Substitutions in a minibinder against EutQ

The target is the ethanolamine utilization protein EutQ from Alphaproteobacteria, possibly a single domain of it.

Target sequence: MTKTTPARVVPFDQLDFAPRFDYGHMAKVTEVIGGGDGSLLGTGFGRFENAEIPWTVKYDEVLLVLEGEVTVRTAEGDLTAAPRDCIWLPNGTELTYIAESALVFYAIQPTNWAEE

Starting 91-residue minibinder: RSVREQIRDLFLRIKERMRDGRVGAIAKAAVEIAELARAHGVPVEELRRMAREYLGAERLSNAVANLRQKARRDKNPVYREGLELLERLEQ

All structures and binding effects described here are computed predictions, with no experimental measurement behind them.

Arg22Asp, in the loop after the binder's first helix, is predicted to impair binding severely. The arginine lies against target Lys58, Ala114 and Glu116 and hydrogen-bonds to the backbone of target Trp113. Aspartate keeps only the Ala114 contact, and binder Gly24 loses its backbone hydrogen bond to that residue. A short, acidic side chain probably suits the target's acidic tail poorly. The starting design remains the current lead.

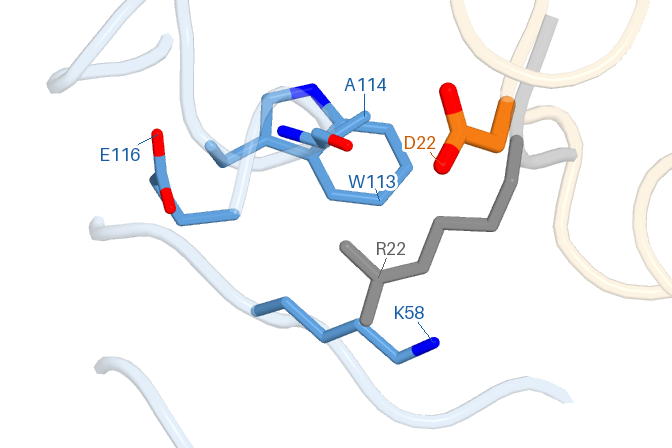
Arg22Asp near target Lys58, Trp113, Ala114 and Glu116, with the old side chain gray, the new one orange and target residues blue. Here and below, any dashes link polar atoms that lie close in one sampled model; only those that persist from model to model count as bonds in the text.

Met18Arg + Asn62His makes the binder far less likely to bind, by the model. In the current lead, Met18 in helix 1 and Asn62 in helix 4 both engage target Phe21, with further contacts to target Asp22 and Pro19, respectively. The variant cannot be placed reliably on the target. Added charge or bulk around Phe21 may be responsible, but the two effects cannot be separated.

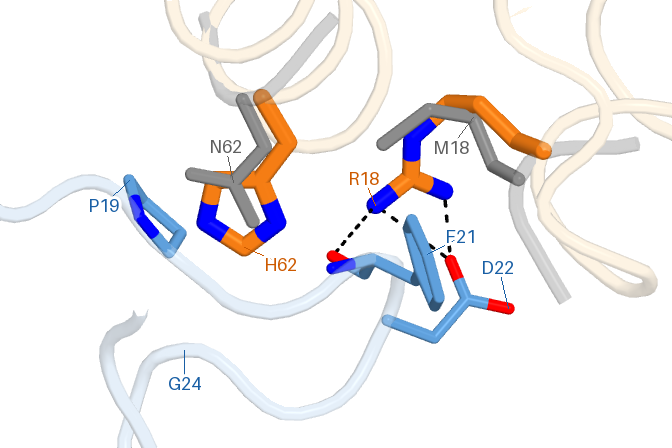
Met18Arg + Asn62His beside target Pro19, Phe21, Asp22 and Gly24.

Arg22Phe + Arg59Ser is predicted to destabilize the complex. Phenylalanine covers much the same target surface as the loop arginine but cannot hydrogen-bond to the backbone of target Trp113. In helix 4, serine replaces a salt bridge to target Asp22 with a hydrogen bond. Either change could account for the decline.

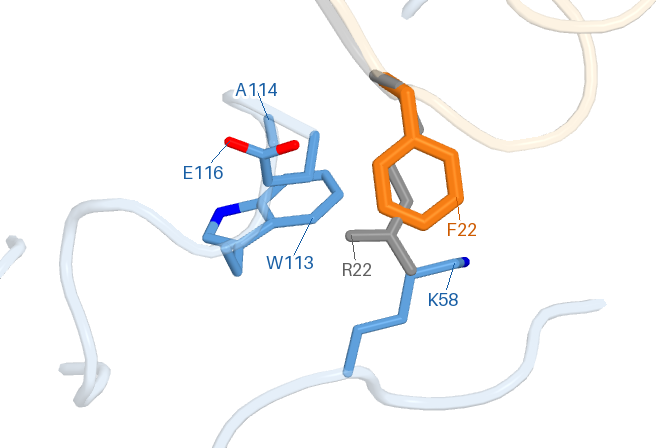
Arg22Phe with target Lys58, Trp113, Ala114 and Glu116.

Ala25Trp, in helix 2, is predicted to be harmless but brings no gain. Alanine only grazes the target, whereas tryptophan rests on target Glu116 and hydrogen-bonds to the backbone there and at Glu115. Contacts with a probably flexible chain end may be worth little, and the substitution is not kept.

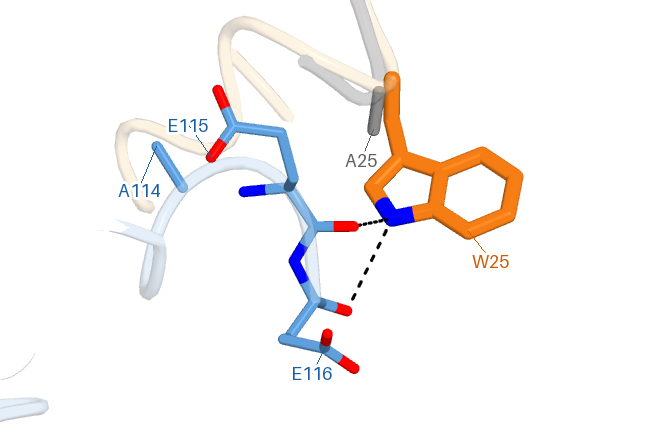
Ala25Trp next to target Ala114, Glu115 and Glu116.

Arg19Tyr + Asp20Glu, at the end of helix 1, is predicted to be harmful. Before and after, both positions only skim the target, around its Asp22, Trp55 and Lys58. Neighboring binder Met18 loses its backbone hydrogen bond to target Asp22, but the contacts otherwise offer little explanation.

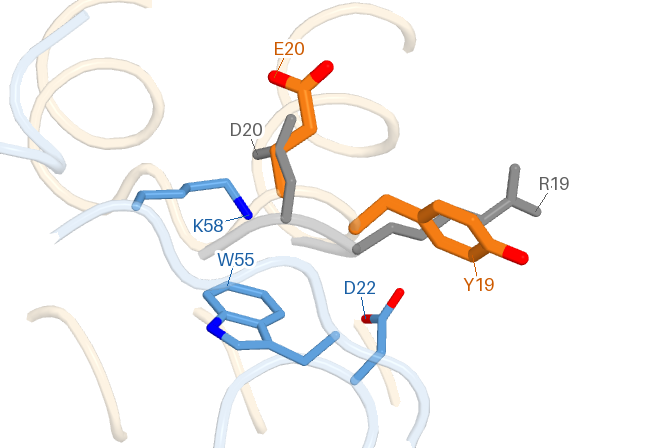
Arg19Tyr + Asp20Glu near target Asp22, Trp55 and Lys58.

Ala65Ser + Gln69Glu, both in helix 4, is predicted to impair binding. Serine sits against target Pro19 as alanine does. Gln69 hydrogen-bonds to the backbone of target Asp16 and Val29, and glutamate loses both bonds. This is a plausible cause, since a carboxylate cannot donate to backbone carbonyls and here lies near the target's acidic Asp16 and Glu31.

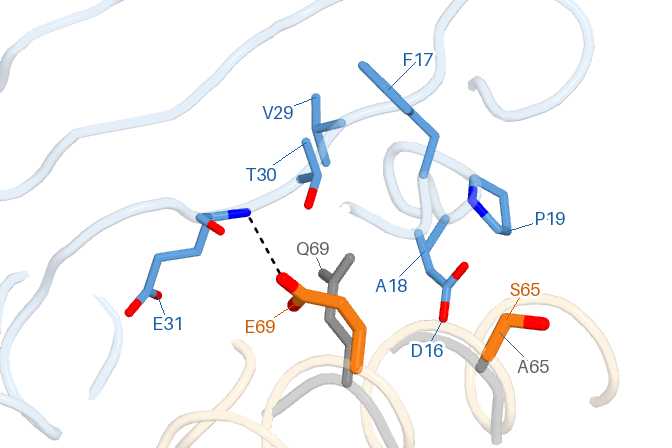
Gln69Glu and Ala65Ser with target Asp16, Ala18, Pro19, Val29 and Glu31.

With Gly21Trp, in the loop after helix 1, the model finds binding much less likely. Glycine makes only glancing contact, while tryptophan presses against target Arg20, Phe21, Val29 and Trp113. However, binder Met18 loses its backbone bond to target Asp22, and binder Arg22 leaves target Lys58. The large ring may displace its neighbors, or the turn may need glycine's backbone freedom.

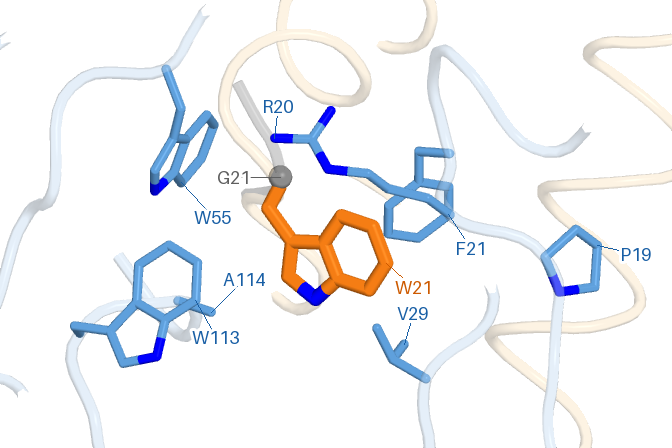
Gly21Trp among target Arg20, Phe21, Val29 and Trp113.

Gly24His + Gln69Leu is predicted to destabilize the complex. At the start of helix 2, histidine keeps the backbone bond to target Ala114 and adds contact with target Glu115, although binder Val23 comes away from target Phe21. Leucine cannot replace the glutamine's hydrogen bonds and hardly reaches the target, which again suggests a need for an amide at position 69.

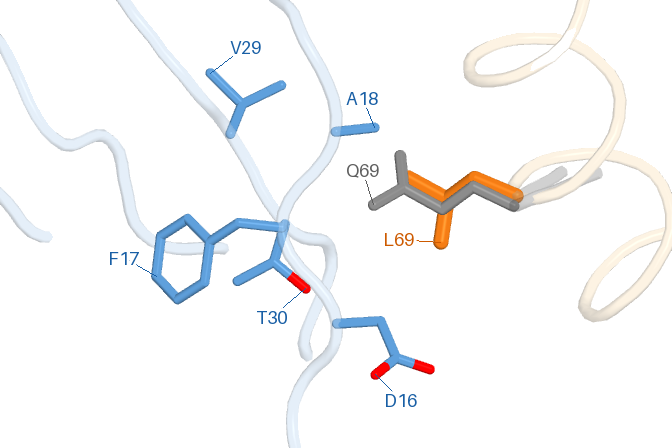
Gln69Leu beside target Asp16, Ala18 and Val29.

Ala65Ser + Gln69Arg is also predicted to be harmful. Serine stays on target Pro19, but arginine forms neither of the glutamine's hydrogen bonds, and binder Asn62 loses its bond to the backbone of target Phe21. Arginine is a capable donor, so length and geometry may matter as well. A cost from the serine cannot be excluded.

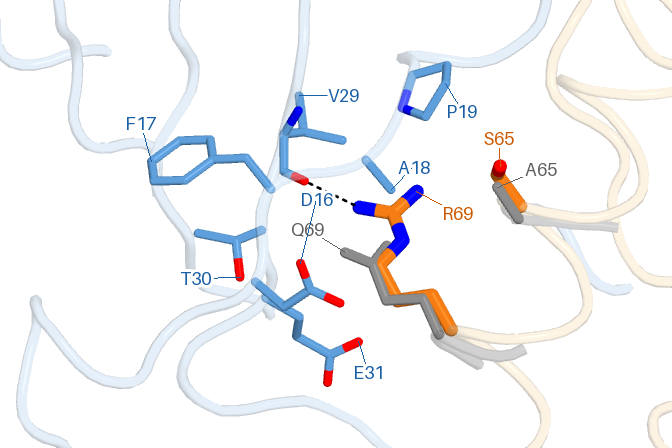
Gln69Arg and Ala65Ser with target Asp16, Ala18, Pro19, Val29 and Glu31.

Arg59Leu is predicted to improve binding. The helix 4 salt bridge to target Asp22 gives way to nonpolar contact with the same residue. Binder Arg73 gains a salt bridge to target Asp37, while binder Met18 loses its backbone bond to target Asp22. An exposed ion pair often contributes little, and compact leucine may fit this loop more closely. This variant becomes the current lead.

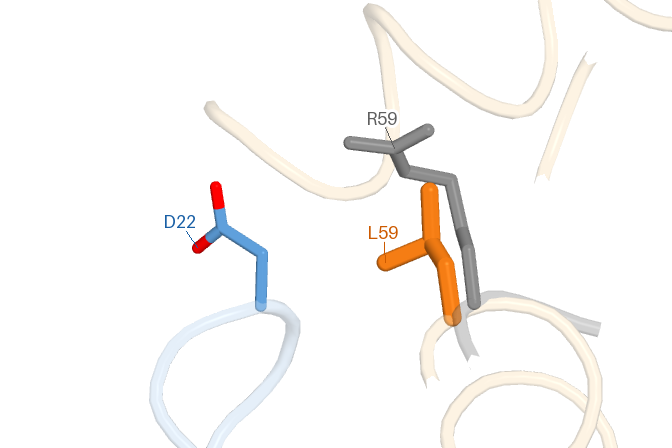
Arg59Leu next to target Asp22.

Arg19His + Gly24Pro is predicted to be helpful. Where arginine only brushes target Asp22, histidine lies against it and forms a hydrogen bond. Proline rests on target Ala114 and Glu115, although the backbone bonds from binder positions 23 and 24 to Ala114 disappear. Proline often suits the first turn of a helix and may stiffen helix 2. The credit cannot be divided, and both substitutions enter the current lead.

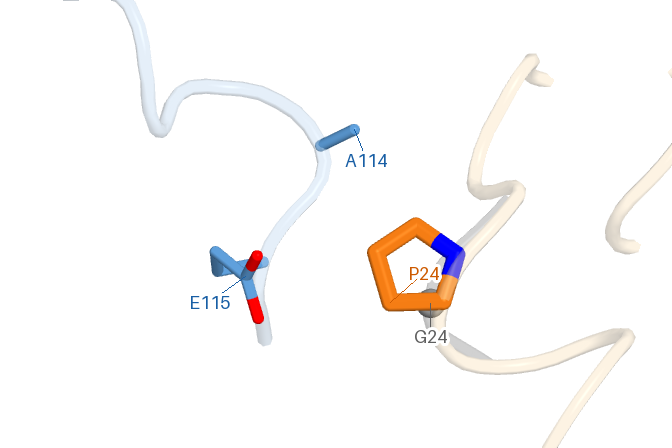
Gly24Pro with target Ala114 and Glu115.

For Ser2Thr + Asn66Glu, the model predicts severely impaired binding. Ser2, near the binder's N-terminus, has no lasting contact with the target, while Asn66 in helix 4 hydrogen-bonds to the backbone of target Pro19. The model finds no dependable arrangement for this complex, so there are no new contacts to explain the result.

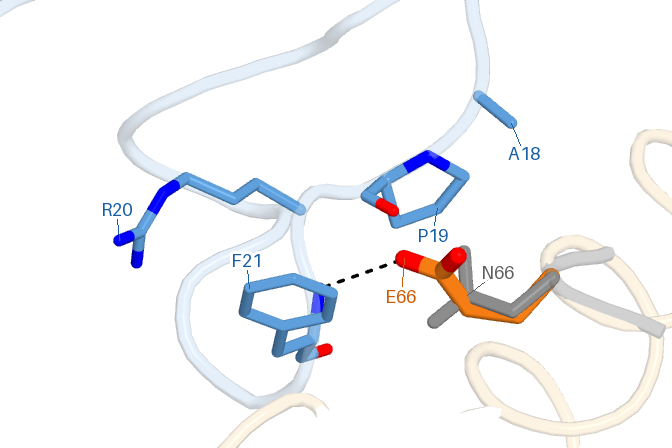
The site of Asn66Glu near target Ala18, Pro19, Arg20 and Phe21.

Met18Ile + Arg73Met is predicted to destabilize the complex. Isoleucine keeps the contact with target Phe21 and adds one with target Asp22. Arg73, at the end of helix 4, lies near the like charge of target Arg8 but forms a salt bridge to target Glu31 and a hydrogen bond to the backbone of target Val32. Methionine merely leans on Glu31. The lost polar bonds may be the cost, though binder Val23 also leaves target Phe21.

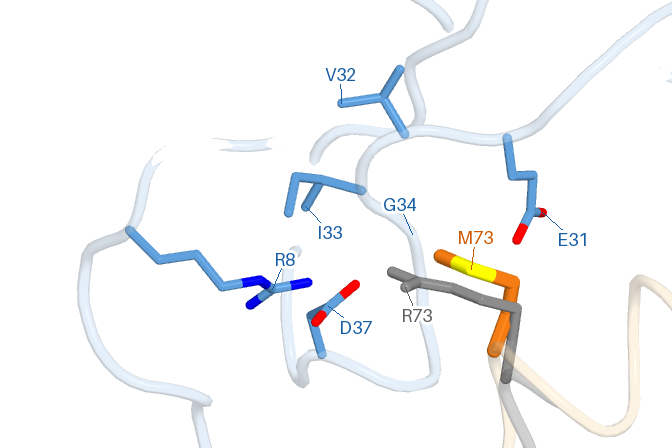
Arg73Met with target Arg8, Glu31, Val32 and Asp37.

Met18Gln + Arg73Lys leaves the binder much less likely to bind, by the model. Lysine preserves the arginine's interactions and adds a salt bridge to target Asp37. Glutamine touches target Phe21 and Asp22 and hydrogen-bonds to the Phe21 backbone, while binder Val23 again loses that residue. The contacts do not explain so large a decline, although burying a polar amide beside an aromatic ring may be costly.

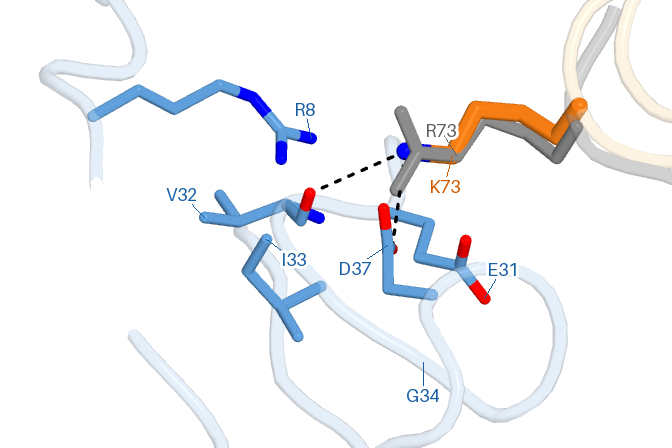
Arg73Lys with target Arg8, Glu31, Val32 and Asp37.

Leu59Met + Tyr79Leu is predicted to be harmful. Methionine makes only marginal contact with target Asp22, suggesting that leucine's branched shape matters beyond its hydrophobicity. Position 79, in helix 5, has no persistent target contact with either residue, although it could affect the binder's own fold.

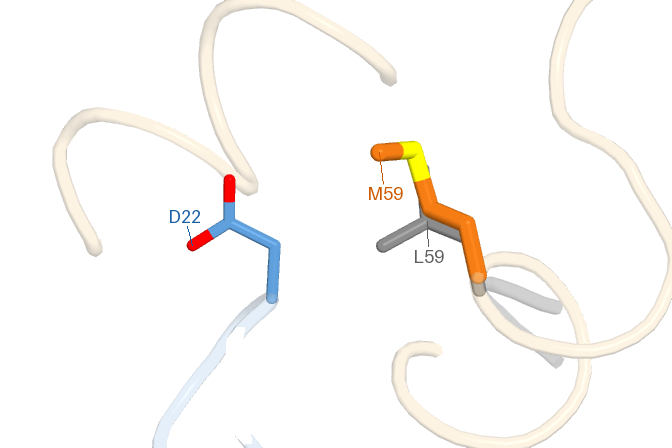
Leu59Met beside target Asp22.

His19Glu + Gln69Met is predicted to impair binding. Glutamate gives up the histidine's hydrogen bond and puts a negative charge near target Asp22. Methionine lies against target Ala18, Val29 and Thr30 but loses both of the glutamine's bonds to the target backbone. Either loss could explain the outcome.

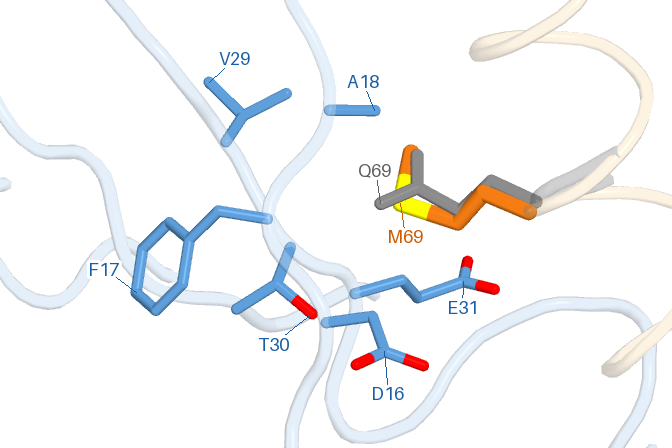
Gln69Met among target Asp16, Ala18, Val29 and Thr30.

Ile26Ala + Asn66Glu is predicted to stabilize the complex. Glutamate trades the bond to the backbone of target Pro19 for a salt bridge with target Arg20 and a hydrogen bond to the backbone of target Phe21. Binder Lys15, Arg17 and Met18 also gain contacts. Position 26, in helix 2, has no steady target contact before or after. Because Asn66Glu fares very badly in the prediction with Ser2Thr, its value seems to depend on context, and the smaller alanine may let the helices settle differently. Both substitutions are kept.

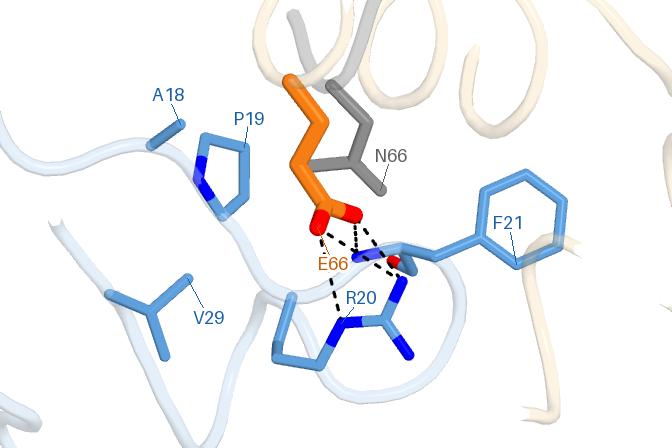
Asn66Glu with target Pro19, Arg20 and Phe21.

The best design overall carries Arg19His + Gly24Pro + Ile26Ala + Arg59Leu + Asn66Glu. It is predicted to bind far better than the starting design, with a confidently modelled interface.

Final sequence: RSVREQIRDLFLRIKERMHDGRVPAAAKAAVEIAELARAHGVPVEELRRMAREYLGAELLSNAVAELRQKARRDKNPVYREGLELLERLEQ

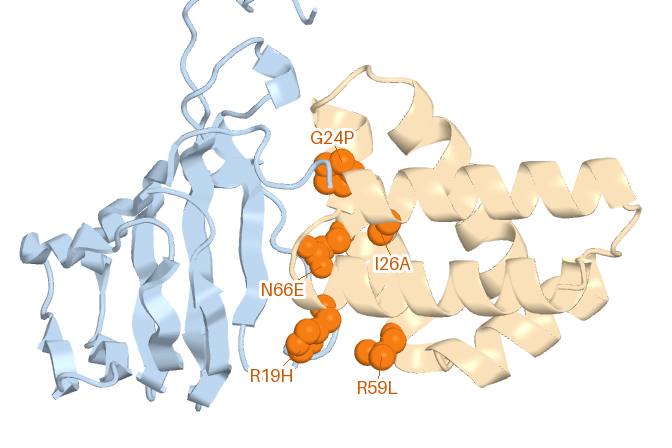
The whole final complex, with the target pale blue, the binder pale orange and side chains that differ from the start as orange spheres.

The predictions favor a binder that encloses the target loop from Pro19 to Asp22. Binder Met18, Leu59, Asn62 and Ala63 surround target Phe21, and Asn62 and Ala65 cover target Pro19. At target Asp22, the model prefers compact leucine at binder position 59, together with a hydrogen-bonding histidine at 19. Glutamate at binder position 66 pairs with target Arg20, but is favored only alongside alanine at 26.

Further along helix 4, the favored binder residues are polar: Gln69 bonds to the backbone of target Asp16 and Val29, Lys70 and Arg72 pair with target Glu31 and Asp16, and Arg73 reaches the backbone of target Val32. Facing the target's tail, the predictions favor glycine at binder position 21, a long hydrogen-bond donor such as arginine at 22, and proline at 24, which was introduced together with His19.

The clearest things to avoid, by the model, are bulk at binder position 21 and a short acid at 22. Every variant replacing Met18, Gln69 or Arg73 also fares worse, although each carries two substitutions. Extra contacts alone, as the two tryptophans show, do not ensure better predicted binding.